Scientist: Which surface does the binder cover? The target is the flagellar protein FliJ, from an unclassified Candidatus Epulonipiscium, and the binder is a 93-residue minibinder.

Target sequence: MIKFKLQSILSLRENIEKVKQRDLADAFNYEDQCKARKNDIILQQDILSKTMTEKISGNVQASQIKHYNDYSKLLEMQLEEAERALEKAHEEVLAKQQSLVEAMKDRKIFESLKETHIQEQLTLEKHAEQVLLDEVVSFKYSTEGEEE

Starting binder: MEKLRELLEGLERLLEETTDPRERRILQIMILIVRSVILGFRINPDIENPEEVVEEMREAIEEIIRAFLEKSGGSPESEEFAREIREMLREHQ

The predicted pose of the binder on its target:
Amino acid sequence: MIKFKLQSILSLRENIEKVKQRDLADAFNYEDQCKARKNDIILQQDILSKTMTEKISGNVQASQIKHYNDYSKLLEMQLEEAERALEKAHEEVLAKQQSLVEAMKDRKIFESLKETHIQEQLTLEKHAEQVLLDEVVSFKYSTEGEEE
Amino acid sequence: MEKLRELLEGLERLLEETTDPRERRILQIMILIVRSVILGFRINPDIENPEEVVEEMREAIEEIIRAFLEKSGGSPESEEFAREIREMLREHQ
């Protein structure tokens, strides 16, 4: 029986998974901050457009148009930067999700070992490898590879 | 930590040379065990009793070897495979 001999290792895997969960939560929070920044810039663009429309009612000077255009261009540059930051933040979320999924799979291997003899695991894994290969081939290039 | 890395590298080399599916599977489990200990120590360097964790790792690997030999019936090929892993465990204490 190996389930108690694996208890410290299972505890390490559980802690690893919790760290990956925290990393993902941090990535979500940062992505939300990037979304909020982007939305704030879009709001500033809307306010600028409406403010300028209200002020153009009759006495528009060239300097006022230049100030509007300069600030509008600055906001466009800031929006592009915010969009790039949001894209990078989203990529980090996806990376942390994959890392968490991998950690969950590894923990489940040890939970399975805790509940099952090593001899049974060796038998199950050999069968599972064959089934997975057959499913991939059948799905993509062949009609074979179905279990039973 | 250096001893654990050397053990991991030894198991990975043996996996590359091993073709029997059952031997490959137990090597993959052993490799995952060693990697889990290495990663666990990296994440929390202040783990209480790290030597106990390493010893439990060795005991888990040895139990896997004993279960493998029991199922294999003690063939000369299985005994050689087990001997190689046990030698790695002794070399990296």
């Amino acid at each position: 029986m190996i389930k108690f001999k694996l208890q410290s290792i299972l505890s390490l895997r559980e802690n690893i998974e919790k760290v990956k969960q925290r990393d993902l939560a941090d990535a979500f929070n940062y992505e939300d901050q990037c979304k909020a920044r982007k939305n704030d810039i879009i709001l500033q663009q809307d306010i600028l457009s409406k403010t300028m429309t209200e002020k153009i009612s009759g006495n528009v000077q060239a300097s006022q148009i230049k100030h509007y255009n300069d600030y509008s261009k600055l906001l466009e540059m800031q929006l592009e930067e915010a969009e790039r930051a949001l894209e990078k933040a989203h990529e980090e979320v996806l990376a942390k999700q994959q890392s968490l999924v991998e950690a969950m799979k590894d923990r489940k291997i040890f939970e399975s070992l805790k509940e099952t003899h090593i001899q049974e695991q060796l038998t199950l894994e050999k069968h599972a490898e064959q089934v997975l290969l057959d499913e991939v081939v059948s799905f993509k290039y062949s009609t074979e590879g179905e279990e039973e | 930590m250096e001893k654990l890395r050397e053990l991991l590298e030894g198991l990975e080399r043996l996996l590359e040379e091993t073709t029997d599916p059952r031997e490959r599977r137990i090597l993959q489990i052993m490799i995952l065990i060693v990697r889990s200990v290495i990663l666990g120590f990296r994440i929390n360097p202040d783990i209480e009793n790290p030597e106990e964790v390493v010893e439990e790792m060795r005991e888990a690997i040895e139990e896997i070897i004993r279960a493998f030999l029991e199922k294999s019936g003690g063939s000369p090929e299985s005994e050689e495979f087990a001997r190689e892993i046990r030698e790695m465990l002794r070399e990296h204490q």

Colleague: A largely helical surface formed by two distant stretches of the target chain. The binder's helix 2 lies against target Arg13, Ile16 and Val19, and against Asp106, Ile109, Phe110, Leu113 and Leu122. Helix 3 reaches target Ile2, Ser8, Ile118 and Gln119. All structures and changes in binding here are predictions, not measurements. Each mutant is compared with the working design, the best one so far.

Scientist: What does L39V do, in helix 2?

Colleague: Predicted binding is unchanged. Binder Leu39 rests against target Ile16, and the shorter valine still reaches it, so leucine's extra length appears dispensable. The starting binder remains the working design.

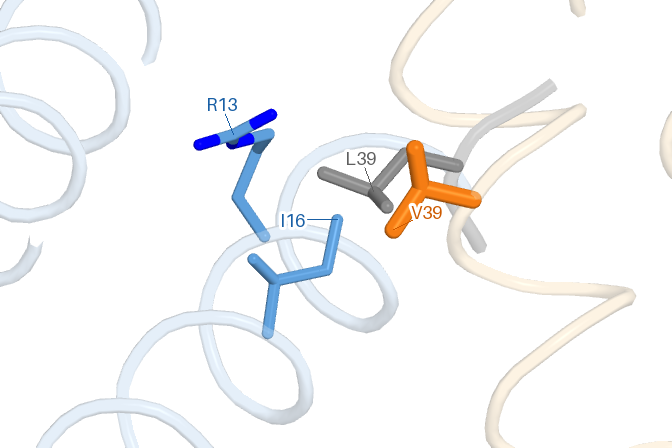
L39V beside target Arg13 and Ile16, with the old side chain gray, the new one orange and target residues blue. In every panel, a dashed line is a polar contact in that particular model; only those that persist from model to model count as bonds in the text.

Scientist: And E63H, in helix 3?

Colleague: It is predicted to boost binding. Binder Glu63 lay against target Ile2, whereas histidine lies against Lys5. The binder shifts, losing the contacts of its Arg25 and Ile26 with target Leu122 and the packing of its Ser36 against target Arg13. A flat ring may suit lysine's long hydrocarbon stem, though the benefit could come from the overall repositioning. E63H enters the working design.

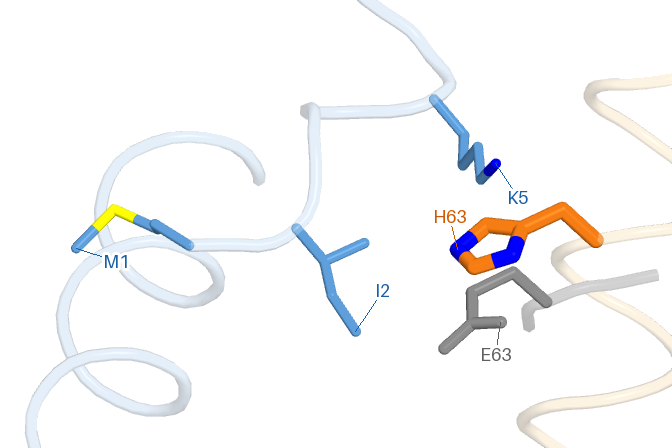
E63H with target Met1, Ile2 and Lys5.

Scientist: How about I29V with L39F?

Colleague: The pair comes out behind in the prediction. Binder Ile29 sat against target Leu113, but valine only grazes Ile109, Phe110 and Leu113. Binder Phe39 keeps the contact with target Ile16. Elsewhere, binder Leu32 loses target Ile109 while binder Ala60 gains Leu6. Thinner hydrophobic packing is a plausible cause, but either mutation could be responsible.

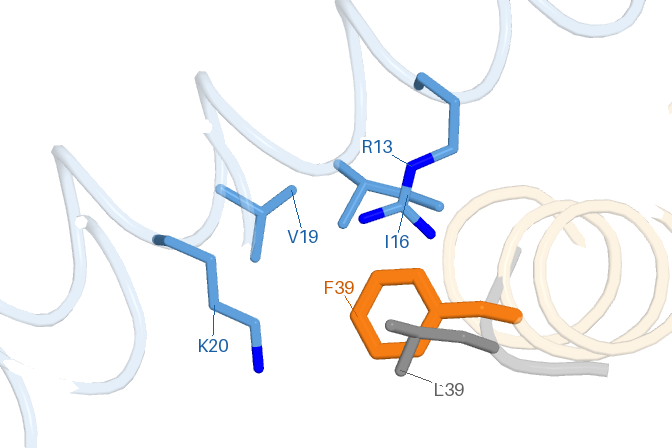
L39F with target Arg13, Ile16, Val19 and Lys20.

Scientist: What happens with V37I?

Colleague: Predicted binding is reduced. Binder Val37, in helix 2, only brushes target Ile9 and Leu12. Isoleucine settles against Ile9, and binder Ser36 and Ala60 gain packing against target Arg13 and Leu6. These added contacts do not explain the decline.

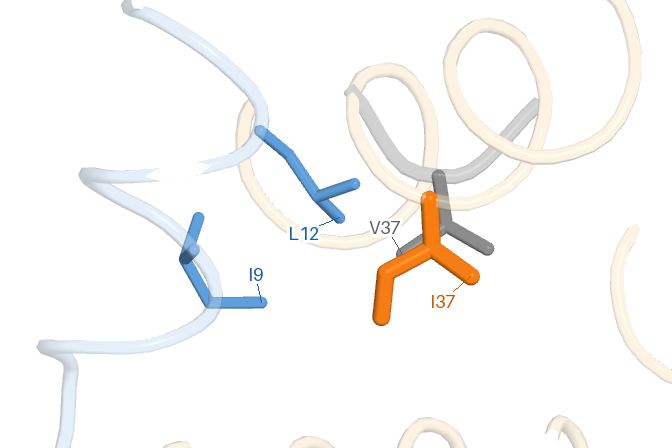
V37I with target Ile9 and Leu12.

Scientist: And L39P?

Colleague: It is predicted to be severely damaging. Binder Leu39 covered target Ile16, but with proline no reliable bound arrangement emerges. Proline lacks the backbone amide hydrogen that a helix needs, so it probably distorts helix 2.

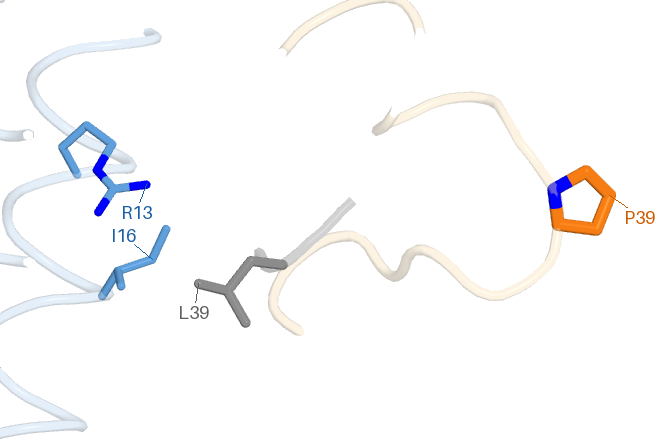
L39P laid onto the earlier design's pose, with target Arg13 and Ile16.

Scientist: What about L32K with I43F?

Colleague: This mutant is far inferior by the score. Binder Leu32 fitted against target Asp106, Ile109 and Phe110, and binder Ile43 against Ile16 and Val19. Now the binder's placement is uncertain. Despite the nearby aspartate, lysine may be a poor match for a mostly hydrophobic patch, or phenylalanine may be too bulky.

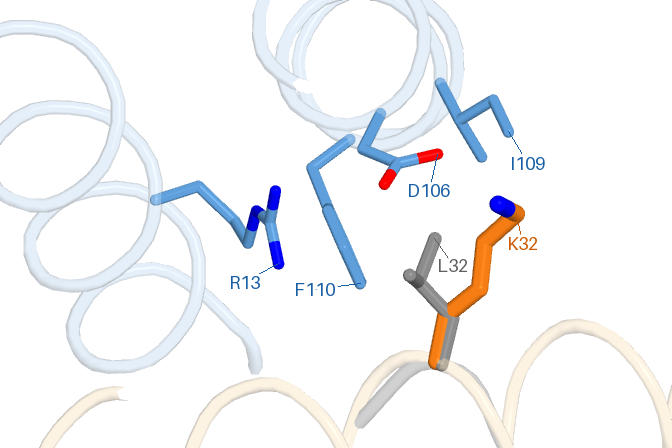
L32K laid onto the earlier design's pose, with target Arg13, Asp106, Ile109 and Phe110.

Scientist: How do I33Y, S36Q and A60I fare together?

Colleague: They are predicted to diminish binding sharply. Binder Ile33 touched target Ile9 and Phe110, binder Ser36 hydrogen-bonded to Arg13, and binder Ala60 skimmed Lys5, Leu6 and Ile9. The mutant has no dependable docked structure. All three side chains grow, which suggests crowding without identifying a culprit.

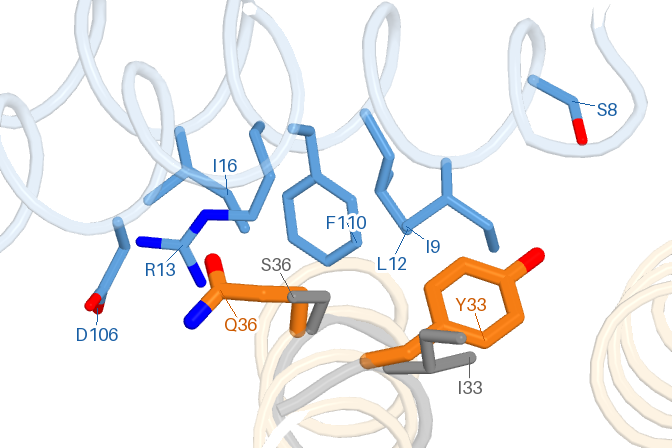
S36Q and I33Y laid onto the earlier design's pose, with target Ser8, Ile9, Leu12, Arg13, Ile16, Asp106 and Phe110.

Scientist: And I29L, I33A and V53I?

Colleague: Predicted binding is improved. Binder Leu29 reaches target Phe110 as well as Leu113. Binder Ala33 gives up Phe110 but keeps Ile9, and binder Ile53 lightly touches target Leu12, where valine had no lasting contact. Binder Ser36, Glu56 and Met57 also gain packing against target Arg13, Ser8 and Ile9, respectively. Perhaps the smaller residue at 33 lets its neighbors settle closer, but the credit belongs to the set. All three join the working design.

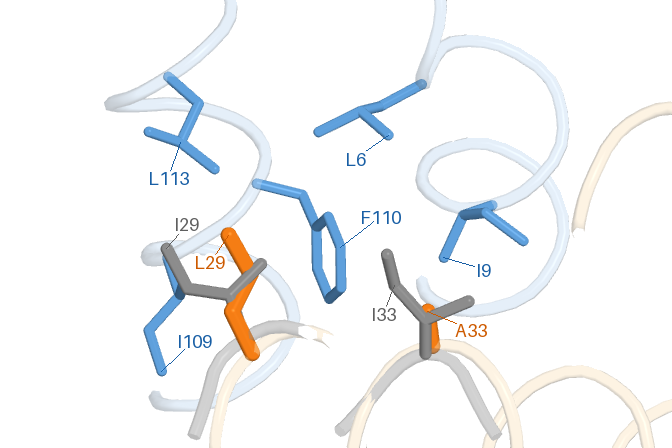
I29L and I33A with target Leu6, Ile9, Ile109, Phe110 and Leu113.

Scientist: What does I47M do?

Colleague: It is predicted to be tolerated, with no clear gain. In this binder loop, isoleucine and methionine both just graze target Leu12, so the position seems peripheral. The working design keeps Ile47.

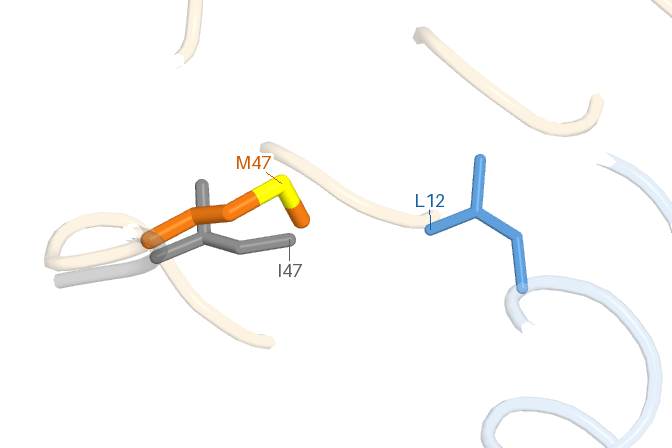
I47M with target Leu12.

Scientist: How about V37W with L39F?

Colleague: That mutant comes out far behind in the prediction. Binder Val37 now lies against target Leu12, and tryptophan meets Ile9 instead. Binder Phe39 retains target Ile16, and binder His63 and Ile64 gain Leu6. However, binder Ile43 loses target Ile16 and Val19, and binder Ser36 loses its packing against Arg13. The larger rings may lever that end of helix 2 away.

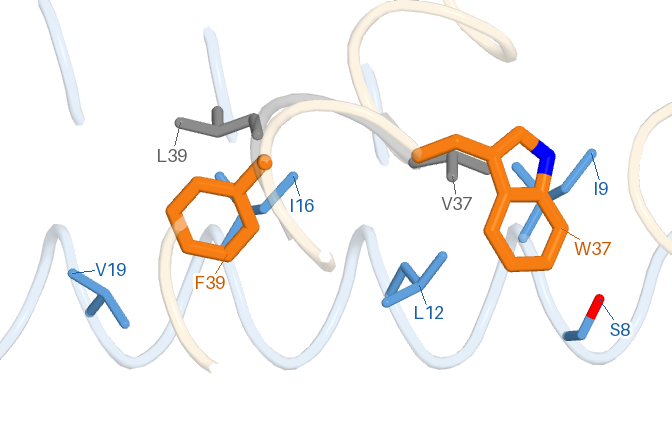
V37W and L39F with target Ser8, Ile9, Leu12, Ile16 and Val19.

Scientist: And V37I with E56K?

Colleague: The combination is inferior by the score. Binder Ile37 adds target Ile9 to valine's contact with Leu12, and binder Ala33 gains Phe110. But binder Glu56 packed against and hydrogen-bonded to target Ser8, whereas lysine merely brushes Ser8 and Lys5. That loss, or a positive charge near Lys5, could matter, though V37I was already unfavorable alone.

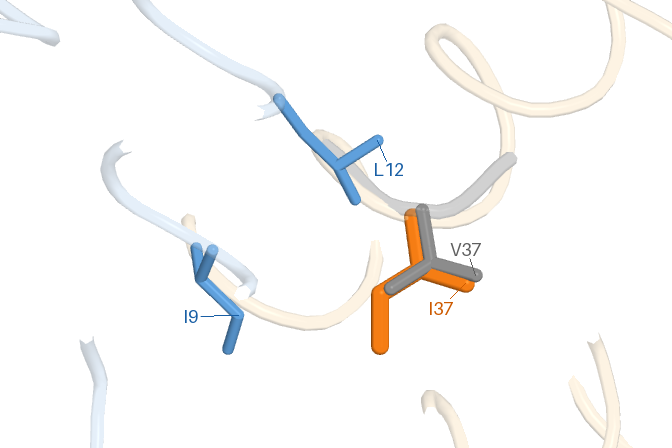
V37I with target Ile9 and Leu12.

Scientist: What about L29I, H63I and S78A?

Colleague: Together they are predicted to diminish binding. The binder shifts, and its residue 29 trades target Phe110 and Leu113 for Ile109 and Val136, while its Ala33 picks up Phe110. Binder Ile63 still meets target Lys5, and position 78, in helix 4, has no persistent target contact either way. Leucine's shape may fit position 29 better, but this mutant does not isolate it.

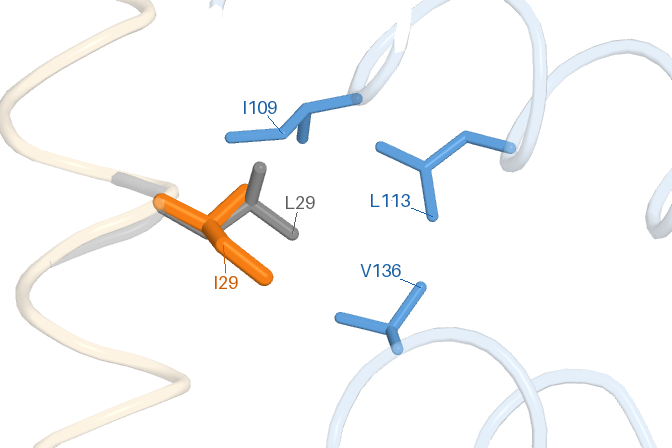
L29I, with the old binder laid onto the new pose, beside target Ile109, Leu113 and Val136.

Scientist: And L32M?

Colleague: Predicted binding is reduced. Binder Leu32 currently contacts target Asp106 and Phe110, and methionine keeps both and adds Ile109. The contacts alone don't account for the result. One possibility is that flexible methionine costs more to hold in place than leucine.

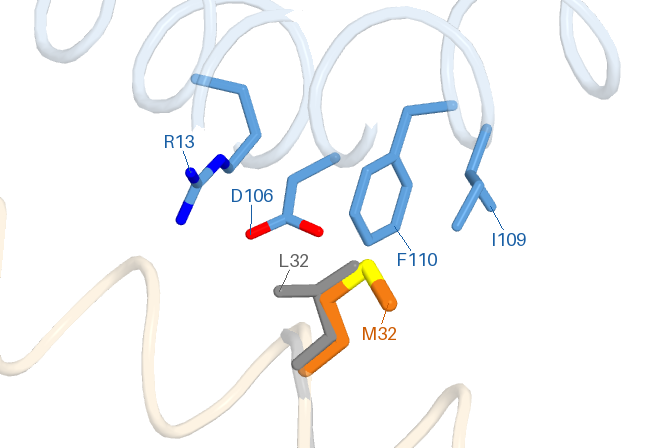
L32M with target Arg13, Asp106, Ile109 and Phe110.

Scientist: How do L29I, M57Q and I64E fare?

Colleague: They are predicted to be strongly damaging. Binder Ile29 keeps target Leu113 but loses Phe110, which binder Ala33 picks up. Binder Gln57 stays against target Ile9, placing a polar amide where methionine offered a hydrophobic surface. Binder Glu64 swaps a faint contact with target Leu6 for a hydrogen bond to His117. Binder Glu56 and His63 also lose their packing against target Ser8 and Lys5, suggesting that helix 3 sits less snugly.

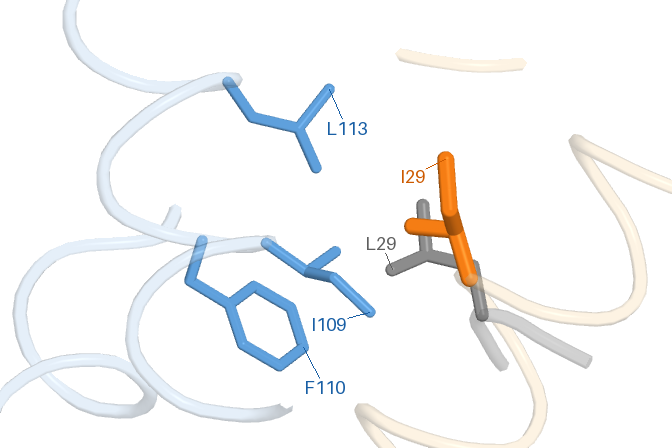
L29I with target Ile109, Phe110 and Leu113.

Scientist: What does M57Y do?

Colleague: It falls far behind in the prediction. Binder Met57 nestles against target Ile9, while tyrosine makes no lasting contact with the target. The rigid ring probably cannot fit where methionine's slender chain does.

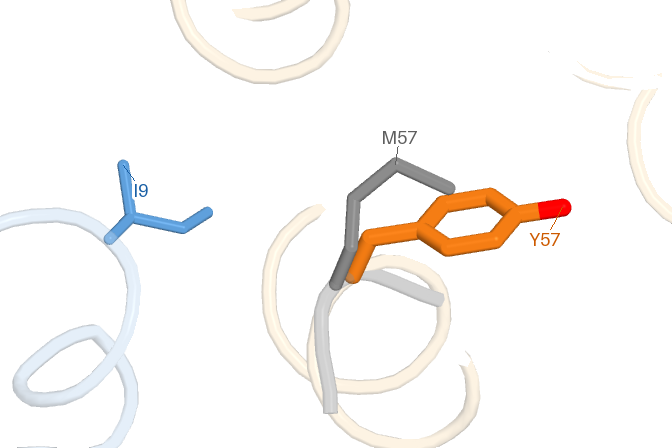
M57Y with target Ile9.

Scientist: And L39E with G40S?

Colleague: This pair is predicted to be advantageous. Binder Glu39 preserves leucine's contact with target Ile16 and adds salt bridges to Arg13 and Lys20. Its stem can cover the hydrophobic residue while its carboxylate meets the flanking positive charges. Binder Ser40, like glycine, only skims target Leu12 and Ile16, though it may steady the helix.

Binder Ile64 gains packing against target Leu6. Meanwhile, binder Ser36 and Val37 lose packing against target Arg13 and Leu12, and binder Glu56 loses its hydrogen bond to Ser8. The salt bridges plausibly outweigh those losses, and both mutations enter the working design.

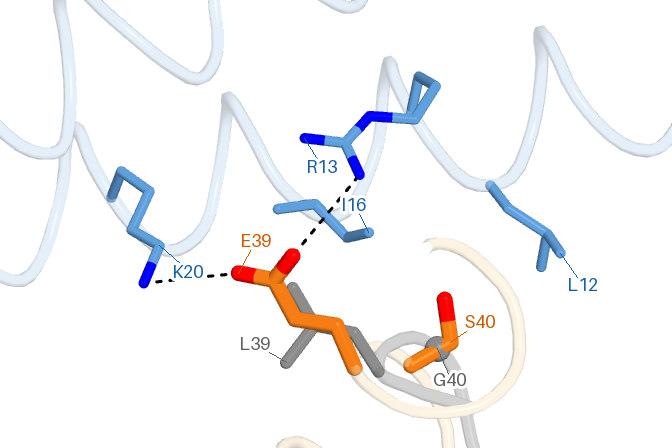
L39E and G40S with target Leu12, Arg13, Ile16 and Lys20.

Scientist: What about E39G?

Colleague: It is inferior by the score. Glycine loses the salt bridges to target Arg13 and Lys20 and hardly reaches Ile16, although binder Ser36 regains packing against Arg13. With Ser40 retained, this supports a contribution from binder Glu39 itself, but glycine could also be loosening the helix.

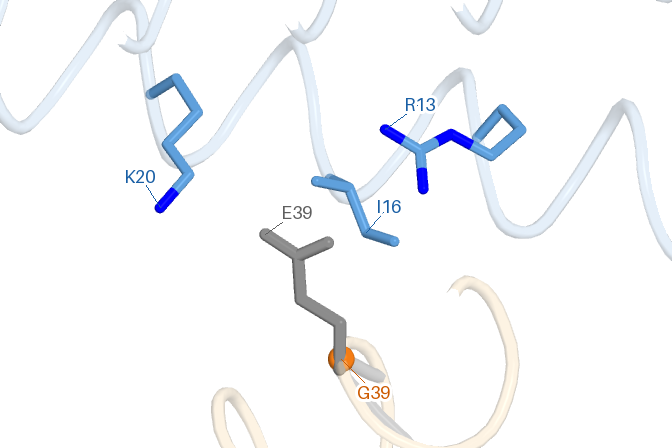
E39G with target Arg13, Ile16 and Lys20.

Scientist: And V37E, H63E and I64M?

Colleague: Predicted binding is greatly reduced. Binder Val37 sat loosely beside target Ile9 and Leu12, binder His63 against Lys5, and binder Ile64 against Leu6. The mutant yields no trustworthy placement. A charge at 37 facing hydrophobic residues is a likely problem, and reverting to Glu63 may add to it, but the effects cannot be separated.

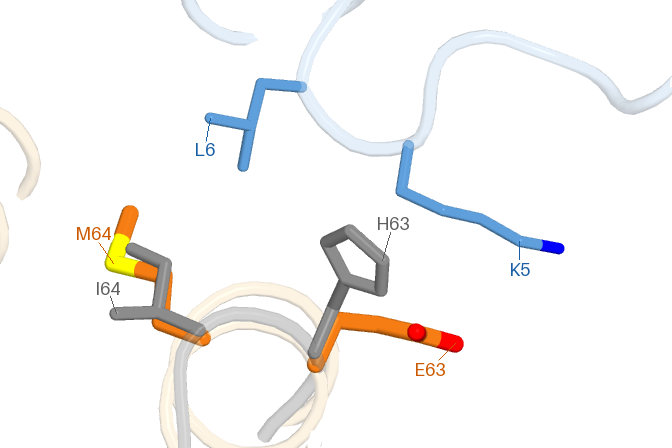
H63E and I64M laid onto the earlier design's pose, with target Lys5 and Leu6.

Scientist: Which design is best overall?

Colleague: The one carrying I29L, I33A, L39E, G40S, V53I and E63H. It is far superior to the start by the score, and its interface is predicted with confidence.

Final binder: MEKLRELLEGLERLLEETTDPRERRILQLMILAVRSVIESFRINPDIENPEEIVEEMREAIEHIIRAFLEKSGGSPESEEFAREIREMLREHQ

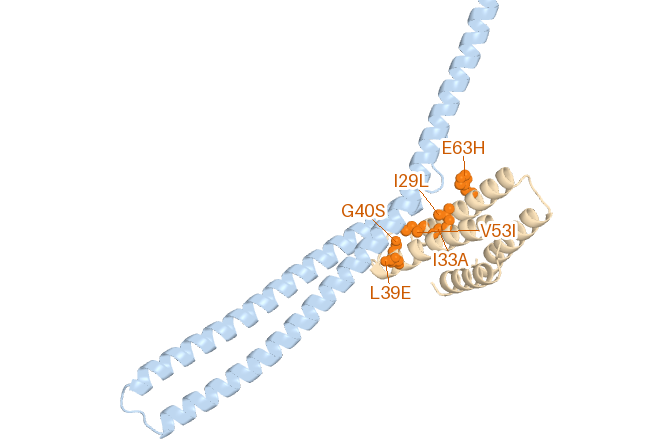
The whole final complex, with the target pale blue, the binder pale orange and side chains that differ from the start as orange spheres.

Scientist: So what does this target want from a binder?

Colleague: The predictions favor moderately sized hydrophobic side chains, with polar groups at particular spots. On binder helix 2, that means Leu29 against target Phe110 and Leu113, Leu32 against Asp106, Ile109 and Phe110, a small Ala33 against Ile9, and Ile43 against Ile16 and Val19. Binder Ser36 hydrogen-bonds to target Arg13, and an acidic residue at binder position 39 pairs with Arg13 and Lys20 while covering Ile16.

On helix 3, they favor binder Met57 against target Ile9, Glu56 against Ser8, His63 against Lys5, and Ile64 against Leu6. Several of these preferences rest on combined mutations and are correspondingly less certain.

They disfavor proline or glycine at binder position 39, tyrosine at 57, methionine at 32, and even the small step from valine to isoleucine at 37. More tentatively, they argue against aromatic bulk along helix 2 and charges at 32 or 37. Extra contacts alone do not ensure better predicted binding, so shape and charge need to match the patch each side chain faces.